Student: Which surface does this 93-residue minibinder cover on the EF-hand-like domain of Arabidopsis thaliana phosphoinositide phospholipase C 7?

The target is: EIKTLFDNYSDKGLMTTDLLLRFLIDVQKQDKATKEEAQDIVNASSSLLHRNGLHLDAFFKYLFAVTNSPLSSLEVH

The starting binder is: PTEEERRVEALLDAAVERFKKEMAPEIKLLRRLFREKKGMSDEEFDEELGDFITIARVNMSLFAKNGVDPEKVAEALLQHMKEKVLYGIGQLQ

A model of the two together, with the target as the first chain:
Amino acid sequence: EIKTLFDNYSDKGLMTTDLLLRFLIDVQKQDKATKEEAQDIVNASSSLLHRNGLHLDAFFKYLFAVTNSPLSSLEVH
Amino acid sequence: PTEEERRVEALLDAAVERFKKEMAPEIKLLRRLFREKKGMSDEEFDEELGDFITIARVNMSLFAKNGVDPEKVAEALLQHMKEKVLYGIGQLQ
Repeated sequence: EIKTLFDNYSDKGLMTTDLLLRFLIDVQKQDKATKEEAQDIVNASSSLLHRNGLHLDAFFKYLFAVTNSPLSSLEVH
Repeated sequence: PTEEERRVEALLDAAVERFKKEMAPEIKLLRRLFREKKGMSDEEFDEELGDFITIARVNMSLFAKNGVDPEKVAEALLQHMKEKVLYGIGQLQ
């Protein structure tokens, strides 16, 4: 489940840049990912006010952009 | 950046430019559908499209860093972006 996956890689509802990096490495098997690349993803996925990480909705936006899954909230935009 | 990294970035740049050129009519249709059906301004749409392209491109760059053939990565990026635009049109039409 996507929310369970988010919860496993978040702290108090926020997937910090460091936790996104862990997600990229552990789940997506991107073992050469850098913190700079994780920050680029955060910056593109989050609103201006949430540059410290991804809330759940920003995580859905990220997943929509990288998968064919129809479950991203951005698909209903 | 290494010579290989520059080659990968050039292939991804070309894929994005090819997407914009080849899908211009579909992007225009999608922009209109978002405006008419969801009230999204042209500026908001262009920003969201740019965010989408950035996220997808960074992800594909990571596949190339993990040894996937850069030309296959660039082609996959192109096809993925096309598929998502077509999906959006189908959902809003």

Tutor: It covers a nonpolar patch around target Ile41, Ala44, Tyr62, Phe64 and Ala65, bordered by loops and the charged Glu37 and Lys61. The binder's second helix lies across it, and its third reaches the backbone around target Phe64. All structures and outcomes here are a model's predictions, unverified by measurement. Each variant is compared with the reference, the best design so far.

Student: Binder Asp51 forms a salt bridge with target Lys61, and binder Val58 touches target Ile41. Would Asp51→Asn with Val58→Thr bind more strongly or more weakly?

Tutor: More weakly, by prediction, and no reliable bound arrangement emerges. Losing a charge and making a nonpolar contact more polar could both contribute. The start remains the reference.

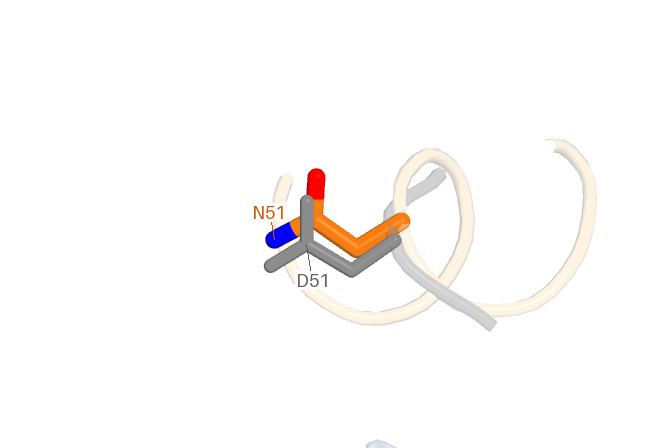
Asp51→Asn, with the old binder overlaid on the new pose, the old side chain gray and the new orange; no target residue, otherwise blue, is near enough to draw. Here and below, any dashes link polar atoms that lie close in one sampled model; the text counts only contacts that most of the models share.

Student: Binder Leu62 touches target Gln30, Ala33 and Glu37, while binder Met60, Ala64 and Gly88 make no lasting contact. Is binding impaired by Met60→Lys, Leu62→Met, Ala64→Val and Gly88→Leu?

Tutor: Not at all; predicted binding is greatly enhanced, and this becomes the reference. Met62 keeps target Gln30 and Glu37, Lys60 and Val64 stay out of contact, and Leu88, on the third helix, reaches target Phe64. Covering that ring plausibly helps, though no mutation can be credited alone.

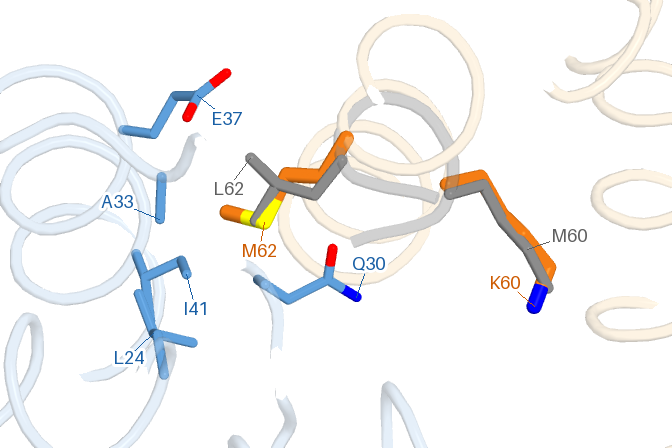
Leu62→Met and Met60→Lys, with target Leu24, Gln30, Ala33, Glu37 and Ile41.

Student: Binder Phe63 grazes target Gln30, and binder Lys72 has no steady partner. Is Phe63→Lys with Lys72→Glu a gain, a loss or neutral?

Tutor: A predicted gain, and both join the reference. Contacts at those positions are unchanged, although binder Tyr87 gains a hydrogen bond to the backbone of target Leu71. The contacts offer no direct explanation.

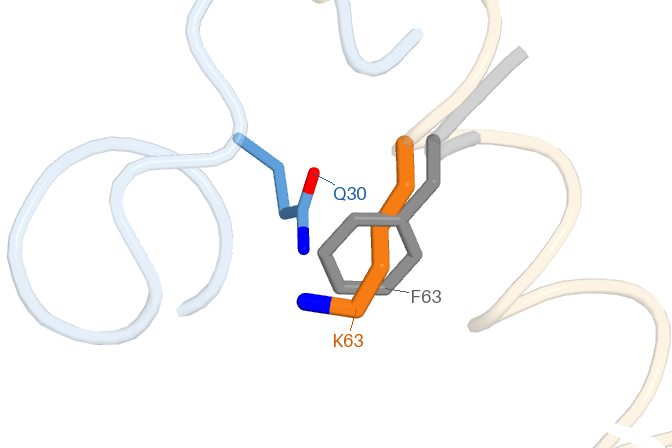
Phe63→Lys, with target Gln30.

Student: Binder Ala56 brushes target Ala65, and binder Val58 now meets target Glu37 and Ile41. What is the expected effect of Ala56→Met with Val58→Ile?

Tutor: Essentially none is expected, so the reference stands. Met56 rests on target Ala65, and Ile58 on target Asp40 and Ile41. Losses elsewhere, including binder Lys84's hydrogen bond to the backbone of target Ser69, may offset the new packing.

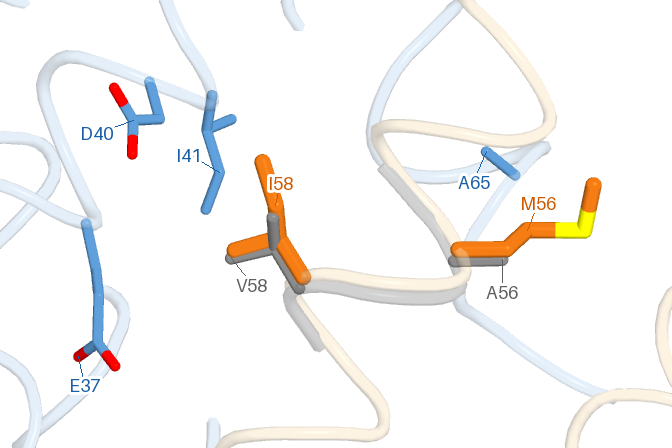
Val58→Ile and Ala56→Met, with target Glu37, Asp40, Ile41 and Ala65.

Student: Binder Arg31, in the first helix, has no regular target contact. Would Arg31→Lys, plus Ala56→Met beside target Ala65, make binding stronger or weaker?

Tutor: Neither; the prediction is comparable, and neither is kept. Met56 again lies against target Ala65, while binder Asp51 loses its salt bridge. Extra bulk at 56 seems to bring no net benefit.

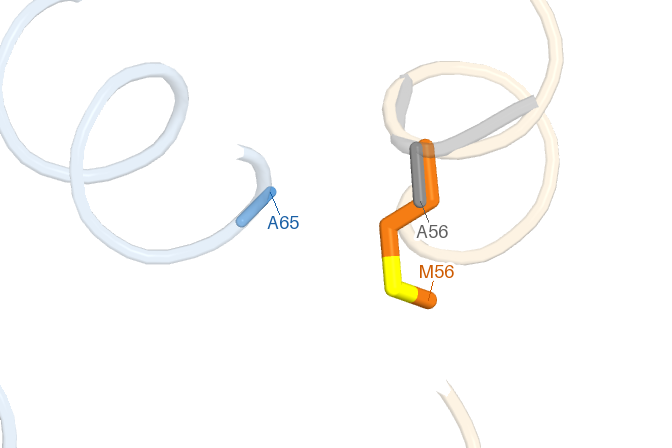
Ala56→Met, with target Ala65.

Student: Binder Ile55 nestles among target Ala44, Ser45, Tyr62 and Ala65, and binder Leu88 covers target Phe64. Do Ile55→Tyr and Leu88→Thr impair binding?

Tutor: Yes, severely in the model, so both are dropped. Tyr55 additionally reaches target Ile41 and Lys61, but binder Asp51 loses its salt bridge, and Thr88 only skims target Phe64. The large ring may crowd the interface, and threonine offers less nonpolar surface.

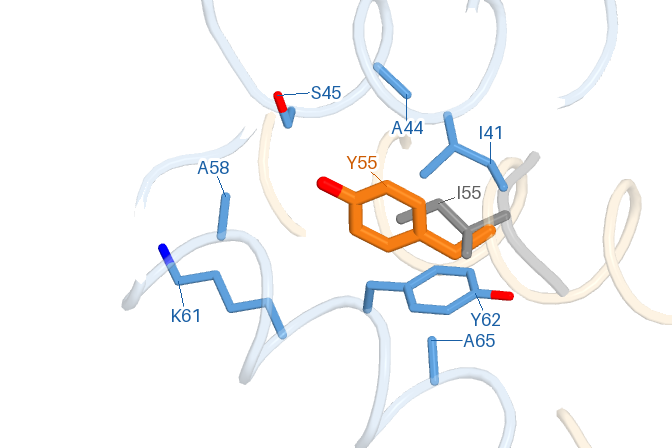
Ile55→Tyr, with target Ile41, Ala44, Ser45, Lys61, Tyr62 and Ala65.

Student: Take Ile55→Tyr at that same site with Leu92→Phe, where the leucine has no stable contact. Gain, loss or neutral?

Tutor: A large predicted loss, leaving the reference unchanged. Phe92 finds no partner, Tyr55 makes the same contacts as before, and binder Asp51 again parts from target Lys61. The shared tyrosine is the likely cause: touching more residues need not mean fitting better.

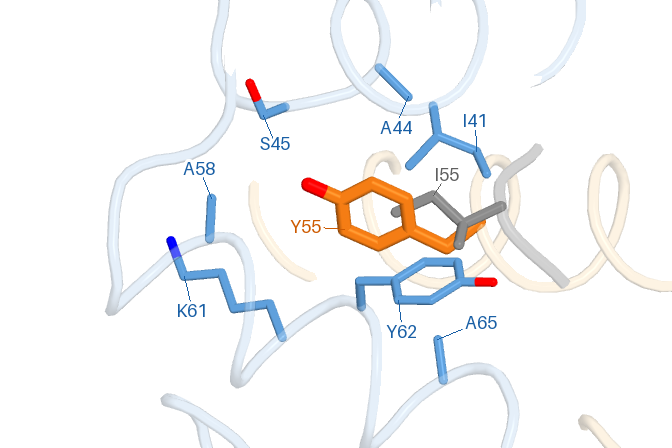
Ile55→Tyr, with target Ile41, Ala44, Ser45, Lys61, Tyr62 and Ala65.

Student: Binder Leu11 and Pro70 lack steady contacts. What should I expect from Leu11→Lys and Pro70→Ala, together with Ala56→Met beside target Ala65 and Val58→Ile beside target Glu37 and Ile41?

Tutor: No appreciable change in predicted binding, so none is carried forward. Met56 and Ile58 repeat their earlier contacts, while Lys11 and Ala70 do not engage the target. Binder Lys84 again loses its bond to target Ser69, so gains and losses may cancel.

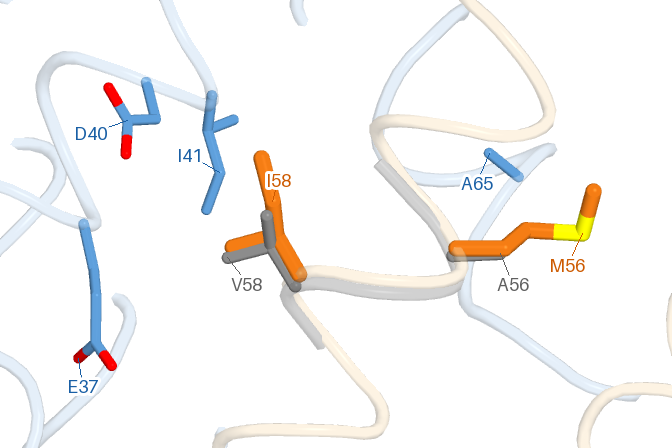
Val58→Ile and Ala56→Met, with target Glu37, Asp40, Ile41 and Ala65.

Student: Binder Val58 still touches target Glu37 and Ile41, while binder Val73 has no lasting contact. Is binding stronger or weaker with Val58→Ile and Val73→Ala?

Tutor: Stronger, as computed, and this is the new reference. Ile58 meets target Asp40 and Ile41, and Ala73 stays off the target. The longer side chain may fit better, but both earlier Ile58 variants were neutral. Either their Met56 masked a benefit, or perhaps Ala73 helps indirectly.

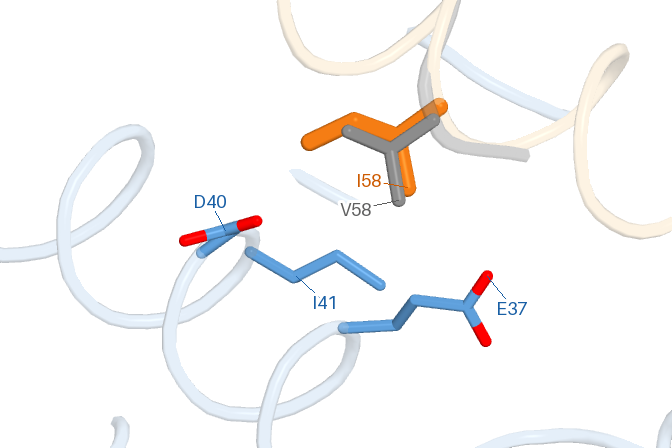
Val58→Ile, with target Glu37, Asp40 and Ile41.

Student: Binder Asn66 hydrogen-bonds to target Gln30, and binder His80 to the backbone of target Ala65. Is binding impaired by Asn66→Tyr with His80→Met?

Tutor: Yes, it is predicted to be, and the reference holds. Tyr66 bonds to the backbone of target Gln30, Lys32 and Ala33, but binder Lys65 loses its backbone bond to target Lys32. Met80 makes only glancing contacts, and its side chain cannot replace histidine's hydrogen bond. Either mutation could be responsible.

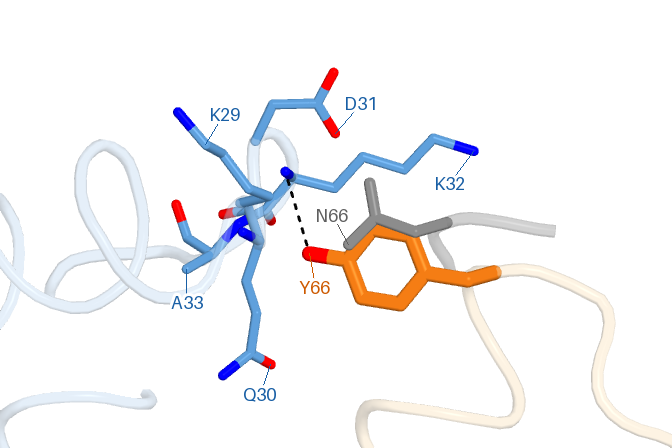
Asn66→Tyr, with the target loop from Lys29 to Ala33.

Student: Binder Lys65 has that bond to target Lys32 and a salt bridge with target Glu37, and binder Asn66 holds target Gln30. How would you label Lys65→His with Asn66→Lys: gain, loss or neutral?

Tutor: A large computed loss, so neither is kept. The binder cannot be placed with confidence, which leaves its new contacts unknown. Histidine is shorter and mostly uncharged, so it probably gives up the salt bridge, and a lysine one position along apparently cannot compensate.

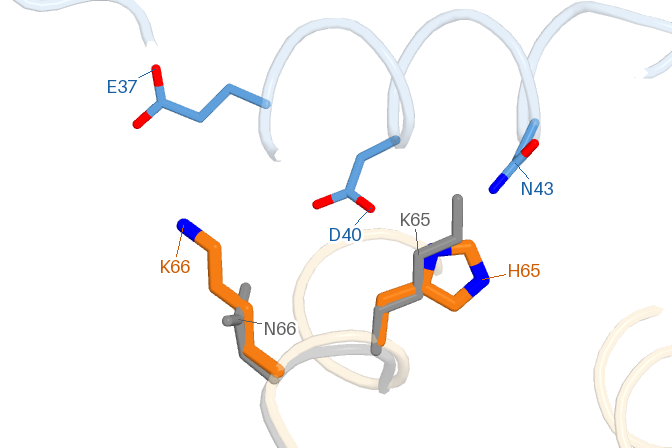
Lys65→His and Asn66→Lys, with the old binder overlaid on the new pose near target Glu37, Asp40 and Asn43.

Student: Binder His80 bonds to target Ala65, and binder Leu88 rests on target Phe64. Briefly, what is the expected effect of His80→Tyr with Leu88→Arg?

Tutor: They are expected to diminish binding sharply, and the reference stays. Tyr80 bonds along the target backbone from Phe64 to Thr67, and Arg88 still touches target Phe64, so the contacts alone don't explain it. Possibly the charge is poorly suited to a spot that leucine filled, or tyrosine is too bulky.

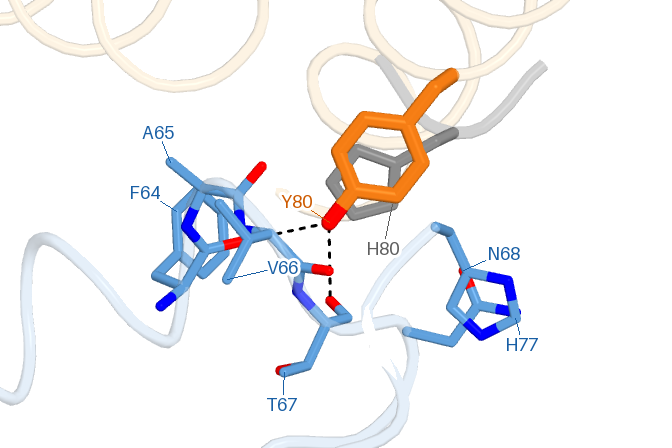
His80→Tyr, with target Phe64 through Asn68 and His77.

Student: Binder Asp51 touches target Ala44 and pairs with target Lys61, while binder His80 has its bond to target Ala65. Would Asp51→Val with His80→Ser give a stronger or weaker binder?

Tutor: Weaker in the prediction, so both are set aside. Val51 keeps only target Ala44, and Ser80 just brushes target Thr67. Valine cannot form the salt bridge and serine is probably too short for the hydrogen bond, but their effects cannot be separated.

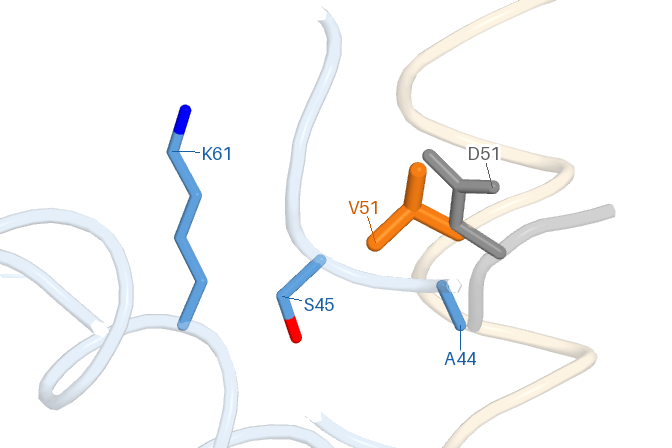
Asp51→Val, with target Ala44, Ser45 and Lys61.

Student: Binder Ile58 lies against target Asp40 and Ile41, and binder Met62 against target Leu24, Gln30 and Glu37. Do Ile58→Val and Met62→Ile impair binding?

Tutor: Yes, modelled binding is impaired, and the reference is retained. Val58 returns to target Glu37 and Ile41, and Ile62 trades target Leu24 for Ala33. Binder Lys65 and Asn66 lose their hydrogen bonds to the neighbouring target loop, suggesting that the shorter side chains seat this end of the helix differently.

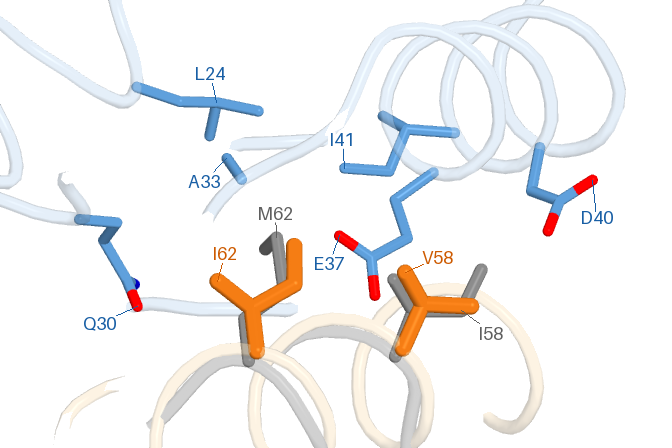
Met62→Ile and Ile58→Val, with target Leu24, Gln30, Ala33, Glu37, Asp40 and Ile41.

Student: Binder His80 bonds to the target backbone at Ala65, and binder Lys84 does so at Phe64, Thr67 and Ser69. Binder Tyr87 touches target Phe64 and Pro70, while binder Val68, in a loop, has no steady contact. Are Val68→Glu, His80→Leu, Lys84→Phe and Tyr87→Phe together a gain, a loss or neutral?

Tutor: A large predicted loss, with no trustworthy placement of the binder, and none is adopted. Leucine and phenylalanine side chains cannot donate those hydrogen bonds, which is a plausible cause, though the four mutations come together.

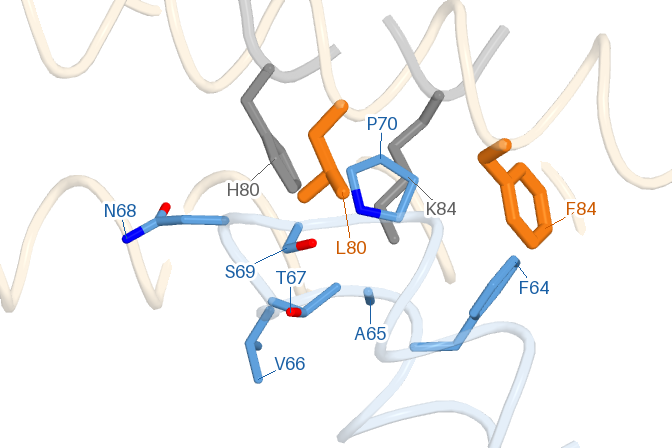
His80→Leu and Lys84→Phe, with target Phe64 through Pro70.

Student: Which design is best overall?

Tutor: The one carrying Val58→Ile, Met60→Lys, Leu62→Met, Phe63→Lys, Ala64→Val, Lys72→Glu, Val73→Ala and Gly88→Leu. It is predicted to bind far better than the start, with a confidently modelled interface.

Its sequence is: PTEEERRVEALLDAAVERFKKEMAPEIKLLRRLFREKKGMSDEEFDEELGDFITIARINKSMKVKNGVDPEEAAEALLQHMKEKVLYLIGQLQ

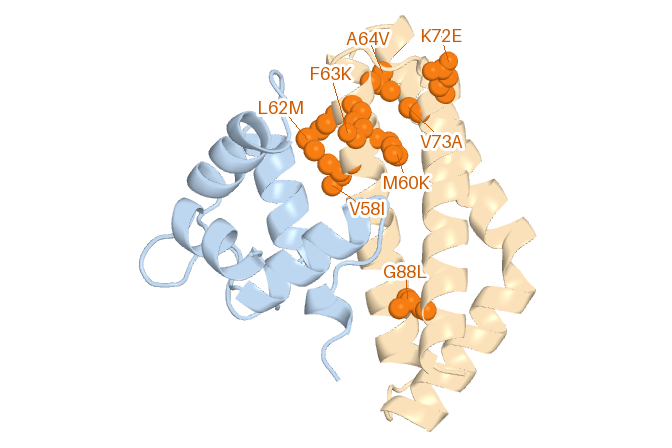
The final complex, with the target pale blue, the binder pale orange and side chains that differ from the start as orange spheres.

Student: So what does this target want from a binder?

Tutor: The predictions favor medium-sized nonpolar side chains along the binder's second helix: Ile55 against target Ala44, Tyr62 and Ala65, Ile58 against target Ile41, and a flexible Met62 reaching target Leu24. Binder Phe52, Tyr87 and Leu88 gather around target Phe64.

Around this core they favor matched charges, binder Asp51 and Glu48 with target Lys61 and binder Lys65 with target Glu37. They also favor hydrogen bonds from binder Asn66 to target Gln30, and from binder His80 and Lys84 to the target backbone.

They disfavor tyrosine at binder position 55 and replacements of those polar anchors, even when new contacts appear. Threonine or arginine at 88 occurs only in much poorer variants, and methionine at 56 shows no benefit. Because every variant combines mutations, each of these preferences remains an inference.